# Editing a nanobody against a Coriobacteriales toxin

This site on a toxin from Coriobacteriales poses a mixed chemical problem. Its strands present nonpolar side chains and backbone groups available for hydrogen bonding, while the adjoining loops are rich in acidic residues. A binder has to cover the nonpolar surface while compensating any polar groups it takes away from water.

Target sequence: MVKVHDRVTKRHPELSVAGIRRAWDNRVAMALRETSEQDFYIAIGFDDRGRELEMVSVVEDDGTILIFHAMTPPSKKTLFELGIRGGSR

Starting nanobody (VHH): QVQLVESGGGLVQAGGSLRLSCAASGFTGSIALAAWYRQAPGKEREWVAAIRGRNGGTRYADSVKGRFTISRDNAKNTVYLQMNSLKPEDTAVYYCNVWIKLPTGLVYDYWGQGTQVTVSA

Co-folded model of the target and the binder:
């Protein structure tokens, strides 16, 4: 099950839950960020208006996918991490 | 290359049982998440169940809770859906969705081709 945390649309009112879910469902790249406490998944996808979204999710203990961060455009750090905007410069 | 092989679908009478399997092969790494979805004719695809690779935590859609059980065998990289007390409303094409974490840290999800489950009255 995929959910969008309420704070995402509060922080980014230009984004919708439906648009974020569509971008997530149509991800073009994803990577795992491991931490000592929790694993986070960072992803890039496009919403129904063609905006490129950066998204971060956690997979909760019960298998729920919770998207707790989304923004447009993606940060340079995210694009580099996912190999979309390659180059070591 | 990654292959997902789904099996176990078929025709069954109401009240019967089926066990779906989704075997993943052709990769190095681990399954981070696996899920089953279904799509009935004329309906949108709906989520059915999920199992997390890290701790085996499970979640079910309300419509299948108590009747369906998702499980996995890490040694075989296989995900199962045990479907009991089947109803005609469970008739659909069932799809597995598997998230595979590569040693590089990159994650890709894969979809099976689907297996038909038909429950007759």
């Amino acid at each position: 099950m995929v959910k969008v945390h309420d704070r995402v649309t509060k922080r980014h009112p230009e984004l919708s839950v439906a648009g974020i879910r569509r971008a997530w469902d149509n991800r073009v790249a994803m990577a795992l960020r491991e931490t000592s406490e929790q694993d986070f998944y960072i992803a890039i996808g496009f919403d129904d208006r063609g905006r490129e979204l950066e998204m971060v999710s956690v997979v909760e203990d019960d298998g729920t996918i919770l998207i707790f961060h989304a923004m447009t455009p993606p940060s340079k750090k995210t694009l580099f991490e996912l190999g979309i905007r390659g180059g070591s410069r | 290359q990654v292959q997902l092989v789904e099996s176990g679908g078929g025709l069954v009478q109401a009240g019967g049982s089926l066990r779906l399997s989704c075997a993943a092969s052709g990769f190095t790494g681990s399954i981070a998440l696996a899920a089953w979805y279904r799509q009935a004719p004329g309906k949108e695809r709906e989520w059915v169940a999920a199992i997390r690779g890290r701790n085996g935590g499970t979640r079910y859609a309300d419509s299948v809770k108590g009747r369906f059980t998702i499980s996995r065998d890490n040694a075989k990289n296989t995900v199962y859906l045990q479907m009991n007390s089947l109803k005609p409303e469970d008739t659909a094409v069932y799809y597995c969705n598997v998230w595979i974490k590569l040693p590089t840290g990159l994650v890709y999800d894969y979809w099976g081709q689907g297996t038909q489950v038909t429950v007759s009255a």

Every structure here was computed and every binding outcome inferred from those models; nothing was measured. Residues are numbered sequentially along each chain, without an antibody numbering scheme. Each candidate carried edits to the binder and was compared with its parent, the best design up to that point.

## 1. R54Y, R59Y, L106Y

In CDR2, R54 formed a salt bridge with target D39, and R59 hydrogen-bonded to target D62 and T64. CDR3's L106 grazed target M30 and A31. With these edits made, the binder was predicted to bind far worse. No reliable pose emerged, although losing a charge pair may have contributed.

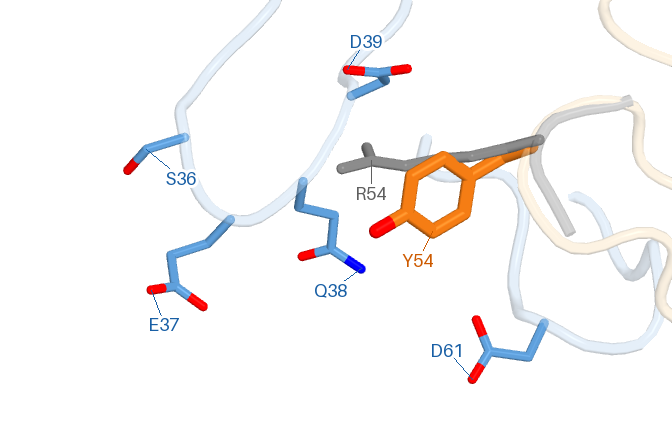
R54Y overlaid on the parent's pose near target E37 and D39, with the old side chain gray, the new one orange and target residues blue. Each close-up shows one of several predicted models, with close polar atoms joined by dashes; the text follows the consensus of the predictions, so the two can differ.

## 2. A50Y, T58R, K101W

CDR2's A50 and T58 brushed the target loop around D62. CDR3's K101 lay against target L32 and paired with target E34. Versus the parent, this candidate was expected to bind much more weakly. It could not be placed confidently; crowding at the loop and loss of the lysine contacts were both plausible causes.

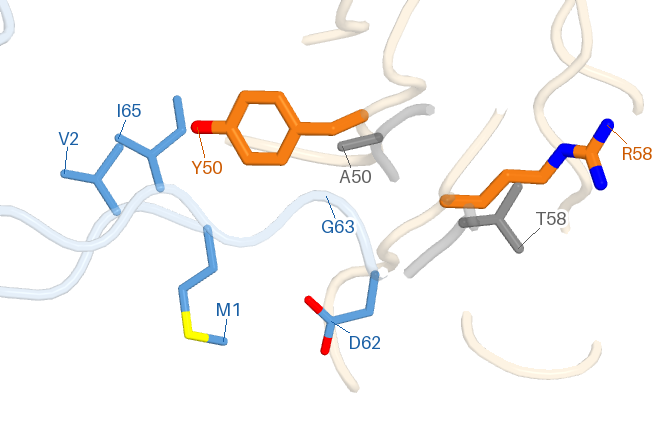
A50Y and T58R beside target M1, D62 and G63.

## 3. G57L, R59I, D109R

CDR2's G57 skimmed target D61 to G63, binder R59 bonded to target D62 and T64, and CDR3's D109 formed a salt bridge with target R27. Predicted recognition of the target was far poorer than in the parent. The pose was uncertain, but an arginine facing target R27 could have turned attraction into repulsion.

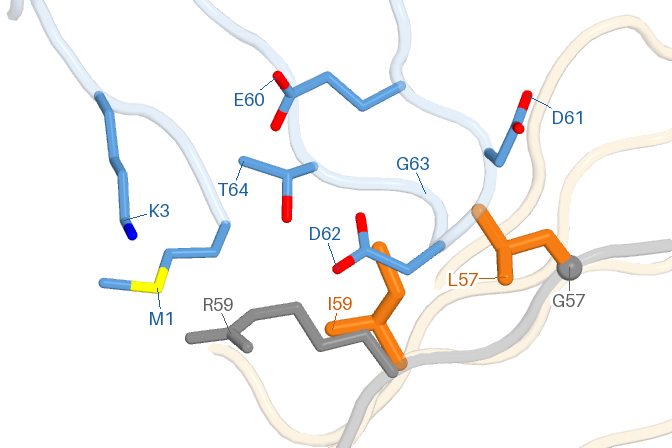
R59I and G57L overlaid on the parent's pose near target D61, D62 and T64.

## 4. K101P, V107W

Binder K101 contacted target L32 and E34. Also in CDR3, V107 made a backbone hydrogen bond with target M30 and nestled among target M30, A31, L32 and Y41. The edits sharply lowered predicted affinity and left no dependable pose. Proline may have distorted the loop, or tryptophan may have been too large for valine's place.

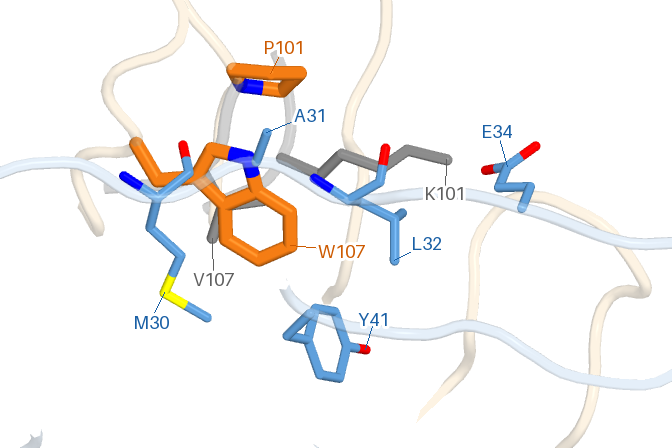
V107W and K101P with target M30, L32, E34 and Y41.

## 5. R59N, V107M

Binder R59 bonded to target D62 and T64 but sat near the like-charged target K3. Binder V107 rested on the target's M30 strand. Modelling suggested that these edits greatly loosened binding. With no trustworthy pose, the effect of a shorter residue at 59 could not be separated from that of a longer, more flexible one at 107.

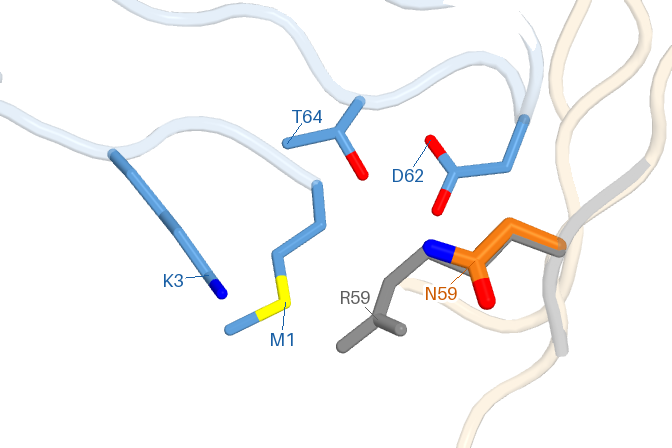
R59N overlaid on the parent's pose near target K3, D62 and T64.

## 6. L33Y, G57L

CDR1's L33 lay against target G63 and I65, while binder G57 lightly touched the target's D61 loop. With both edits, the binder was predicted to bind worse. Its placement was unresolved. Both side chains grew, so crowding was a possible explanation.

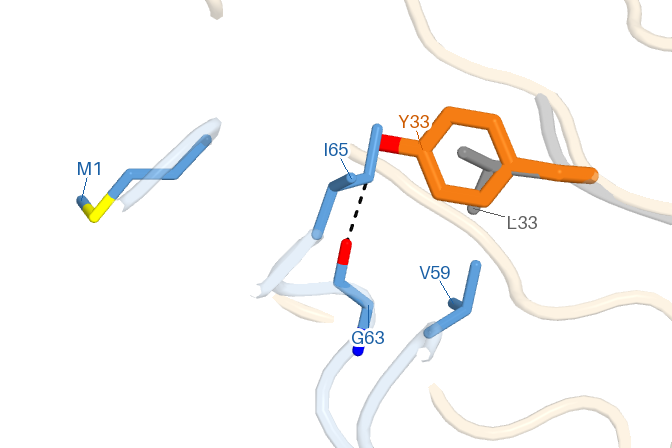
L33Y beside target V59, G63 and I65.

## 7. R52Y, V107G

CDR2's R52 lay along target V59 to D61, hydrogen-bonding to the backbone of the former and forming a salt bridge with the latter. Binder V107 covered target M30 to L32 and Y41. Against the parent, the candidate's predicted binding was far weaker. No convincing pose remained, perhaps because the edits removed a charge pair and nonpolar packing at once.

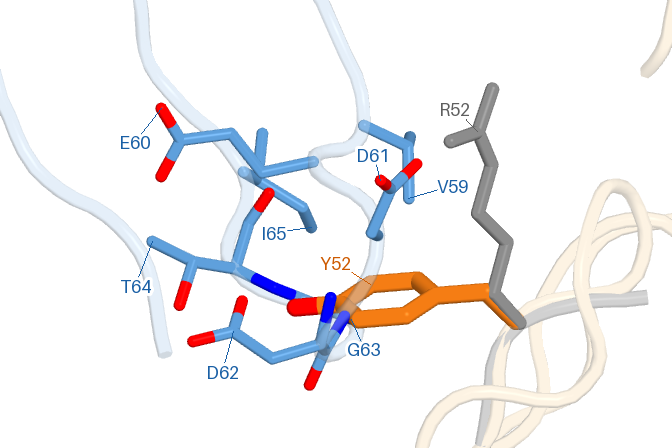
R52Y overlaid on the parent's pose along target V59, E60 and D61.

## 8. R52N, N55K, G105N

Binder R52 paired with target D61, to which CDR2's N55 also hydrogen-bonded. CDR3's G105 made a backbone hydrogen bond with target L32. Predicted recognition was greatly improved, and this candidate became the parent.

Binder N52 now bonded to the backbone of target E60, and both it and binder K55 leaned on target D61. Binder N105 kept the backbone bond and added packing against target L32. Elsewhere, binder R54 settled against target D39, while binder K101 lost its salt bridge to target E34. A closer fit may have outweighed the lost charge pairs, though no single edit could be credited.

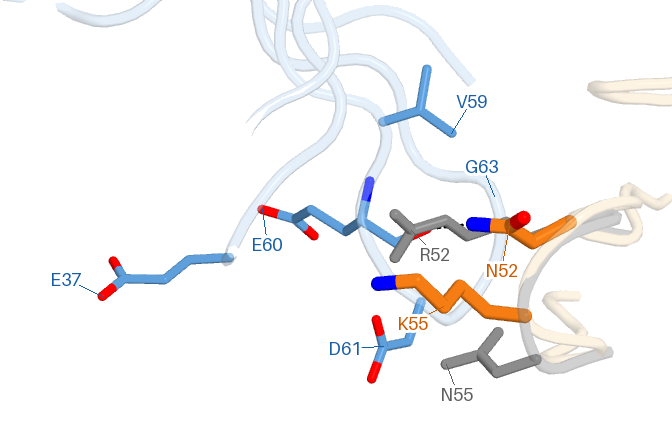
R52N and N55K with target V59, E60 and D61.

## 9. W99M, V107G

CDR3's W99 spanned target W24, M30, Y41, V59 and I65, and binder V107 shared target M30 and Y41 with it. These edits lowered computed affinity substantially. Binder M99 reached only target M30 and Y41, and G107 retained only its backbone bond. Reduced nonpolar burial was the likely cost, and a restored salt bridge from binder K101 to target E34 did not make up for it.

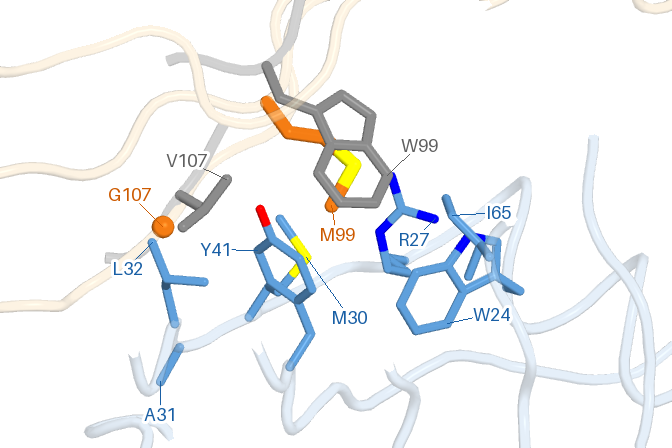
W99M and V107G against target W24, M30, Y41 and I65.

## 10. K55N, W99F, L102S

Binder K55 rested on target D61, W99 filled the target's nonpolar patch, and CDR3's L102 had no lasting target contact. The modelled complex suggested that the edits loosened binding. Binder F99 kept most of the patch and touched target R27 but missed target V59, while N55 and S102 made no steady contact. The smaller ring or the lost lysine packing could each have mattered.

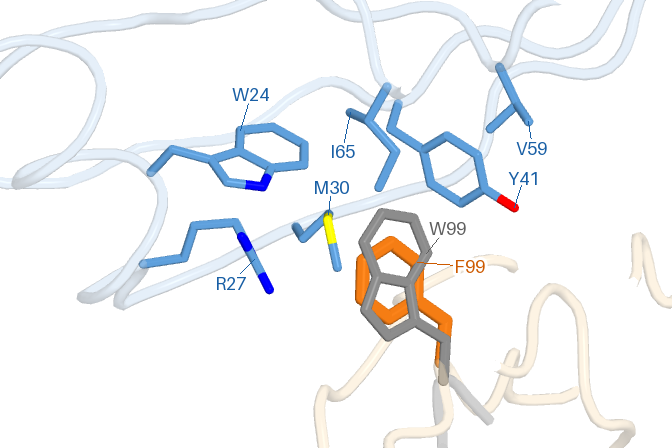
W99F among target W24, R27, M30, Y41, V59 and I65.

## 11. L33W, R54Y, G57N

Binder L33 touched target G63 and I65. In this parent, binder R54 paired with target E34 and D39, and binder G57 made a backbone hydrogen bond with target D61. Once edited, the binder was expected to bind worse. Its W33 contacted target V59 and I65, but Y54 and N57 merely grazed target D39 and D61, respectively. The lost salt bridges and backbone bond probably outweighed anything the larger ring offered.

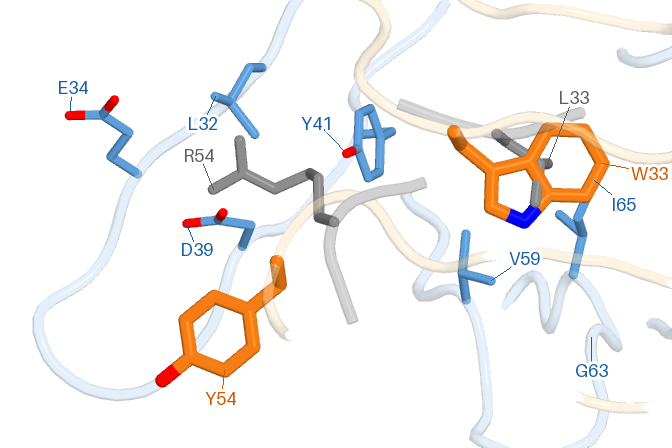
R54Y and L33W with target E34, D39, V59 and I65.

## 12. L106M, D109E

Binder L106 only brushed target M30, A31 and L82, and binder D109 paired with target R27. Versus the parent, the candidate was predicted to bind more tightly, and both edits were carried forward. Binder M106 packed against L82 in a target helix, while E109 preserved the salt bridge. Methionine's flexible reach may have helped, as may glutamate's extra length.

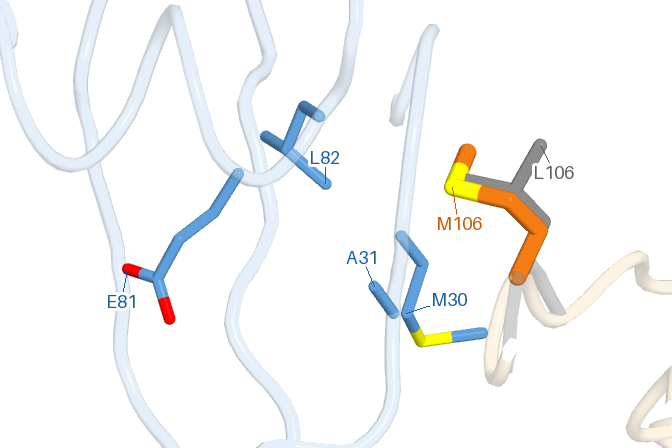
L106M near target M30, A31, E81 and L82.

## 13. N52Y, R59I, N105F

Binder N52 bonded to the backbone of target E60, and binder R59 now formed a salt bridge with target D62. Binder N105 hydrogen-bonded to target L32 and E34. Modelled recognition was far poorer than in the parent, and no pose was credible. Replacing these polar side chains with largely nonpolar ones probably suited the acidic loops badly.

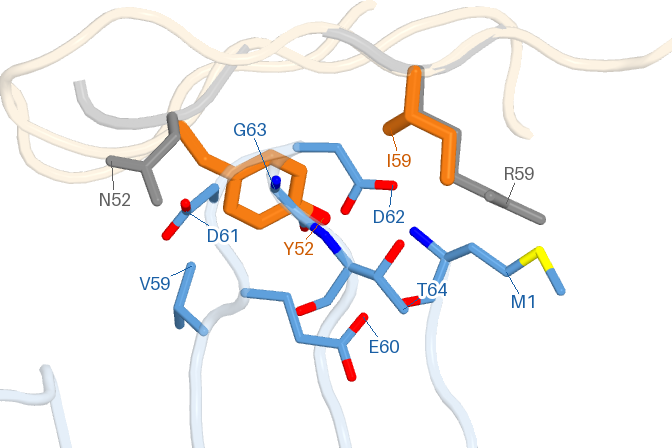
N52Y and R59I overlaid on the parent's pose near target E60, D61 and D62.

## 14. N105A, V107I

Binder N105 engaged target L32 and E34, and V107 sat against the target's M30 strand and Y41. The edits cut predicted affinity steeply. No reliable contacts were available to explain so large an effect. Alanine could not supply asparagine's side-chain hydrogen bond, and even isoleucine's extra carbon may have fitted poorly.

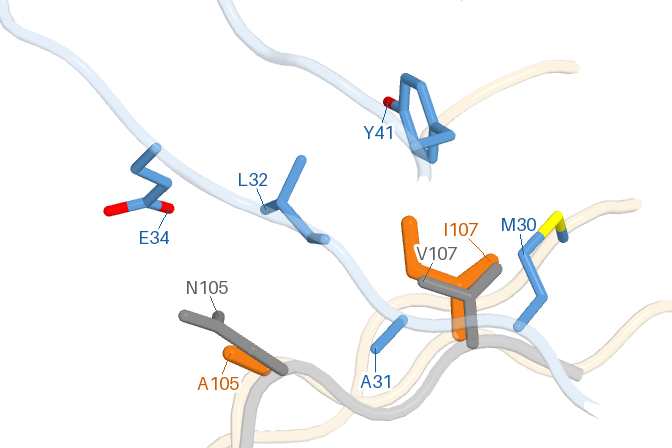
V107I and N105A beside target M30, L32, E34 and Y41.

## 15. W99Y, E109D

Binder W99 covered target W24, M30, Y41, V59 and I65, while binder E109 paired with target R27. The modelled complex pointed to looser binding than the parent's. Binder Y99 held only target M30 and I65, D109 kept the salt bridge, and binder N105 lost its packing on target L32. Thinner nonpolar coverage seemed a likely cause, though the shorter acid could have contributed.

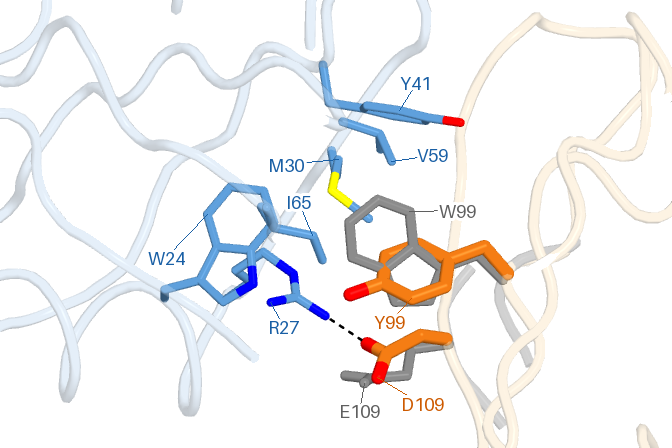
W99Y and E109D with target W24, R27, M30 and I65.

## 16. R59N, L102A

Binder R59 paired with target D62 but remained close to the positive target K3. Binder L102 had no persistent contact. With these edits made, the binder was predicted to bind better, and it became the parent.

Binder N59 hydrogen-bonded to target D62 and T64 and also paired backbones with D62, while A102 made no steady contact. A neutral amide may have satisfied the loop without repelling target K3, although it was not tested alone. R59N had also appeared in candidate 5, which cast suspicion on V107M there, but the parents differed.

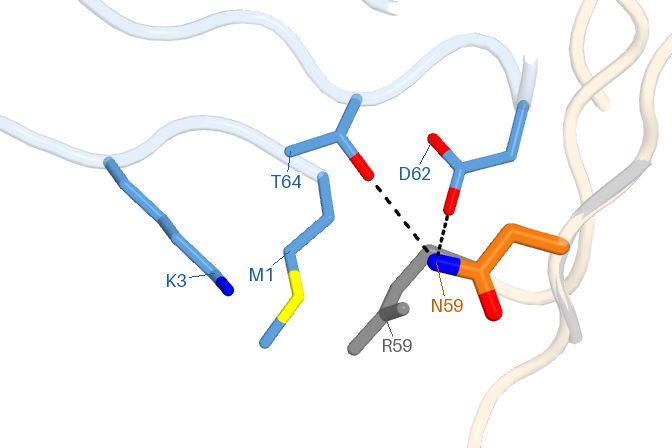
R59N beside target K3, D62 and T64.

## 17. G57H, N59D

Binder G57 made a backbone bond with target D61, and binder N59 bonded to target D62 and T64. Compared with the parent, this candidate was computed to bind far more weakly. Binder H57 lay against target D61 and bonded to its backbone, but D59 gave up asparagine's bonds and contacted target M1 and G63 instead. Repulsion from target D62 was a plausible reason, with histidine's bulk another possibility.

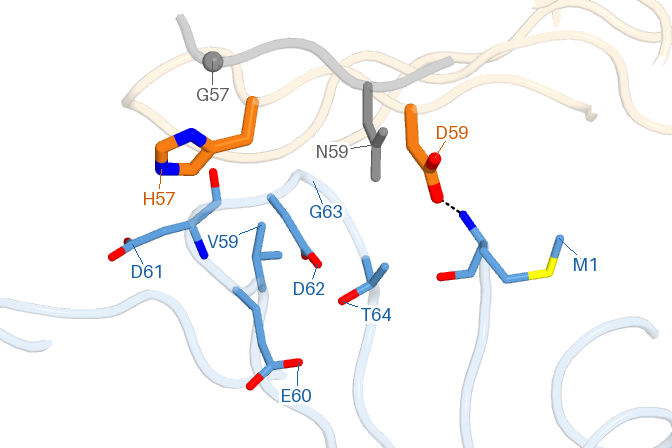
N59D and G57H with target M1, D61, D62 and G63.

## The final design and what the target favors

Candidate 16 was the best overall, with a confidently modelled interface and far better predicted binding than the start. It carried R52N, N55K, R59N, L102A, G105N, L106M and D109E.

Final sequence: QVQLVESGGGLVQAGGSLRLSCAASGFTGSIALAAWYRQAPGKEREWVAAINGRKGGTNYADSVKGRFTISRDNAKNTVYLQMNSLKPEDTAVYYCNVWIKAPTNMVYEYWGQGTQVTVSA

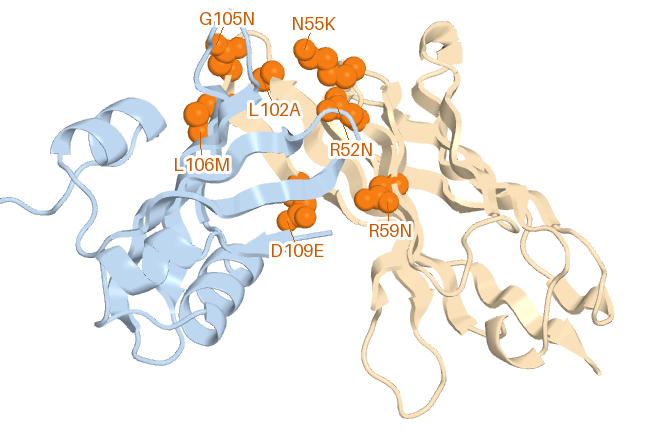
The final complex, with the target pale blue, the binder pale orange and side chains that differ from the start shown as orange spheres.

Because edits always came in groups, the preferences of individual positions remained inferences. On the nonpolar surface, the predictions favored a broad tryptophan at binder position 99 and a compact valine at 107, supported by binder L33 on target I65 and framework W47 on target M1. Binder positions 105 and 107 paired their backbones with target L32 and M30, and binder K101 also covered target L32. Methionine was accommodated at binder position 106.

Along the acidic loops, the predictions favored small neutral hydrogen-bonding side chains: asparagine at binder positions 52, 59 and 105, facing target E60, D62 and E34, respectively. Binder G57 and K55 fitted against target D61. The retained salt bridges called for arginine at binder position 54, opposite target D39, and an acid at binder position 109, opposite target R27.

The predictions disfavored candidates that shrank binder W99, replaced V107 with anything tried, larger or smaller, or enlarged L33 or G57. They also went against candidates that put aromatic or nonpolar side chains in place of CDR2's polar contacts, or that set a like charge opposite target D62 or R27.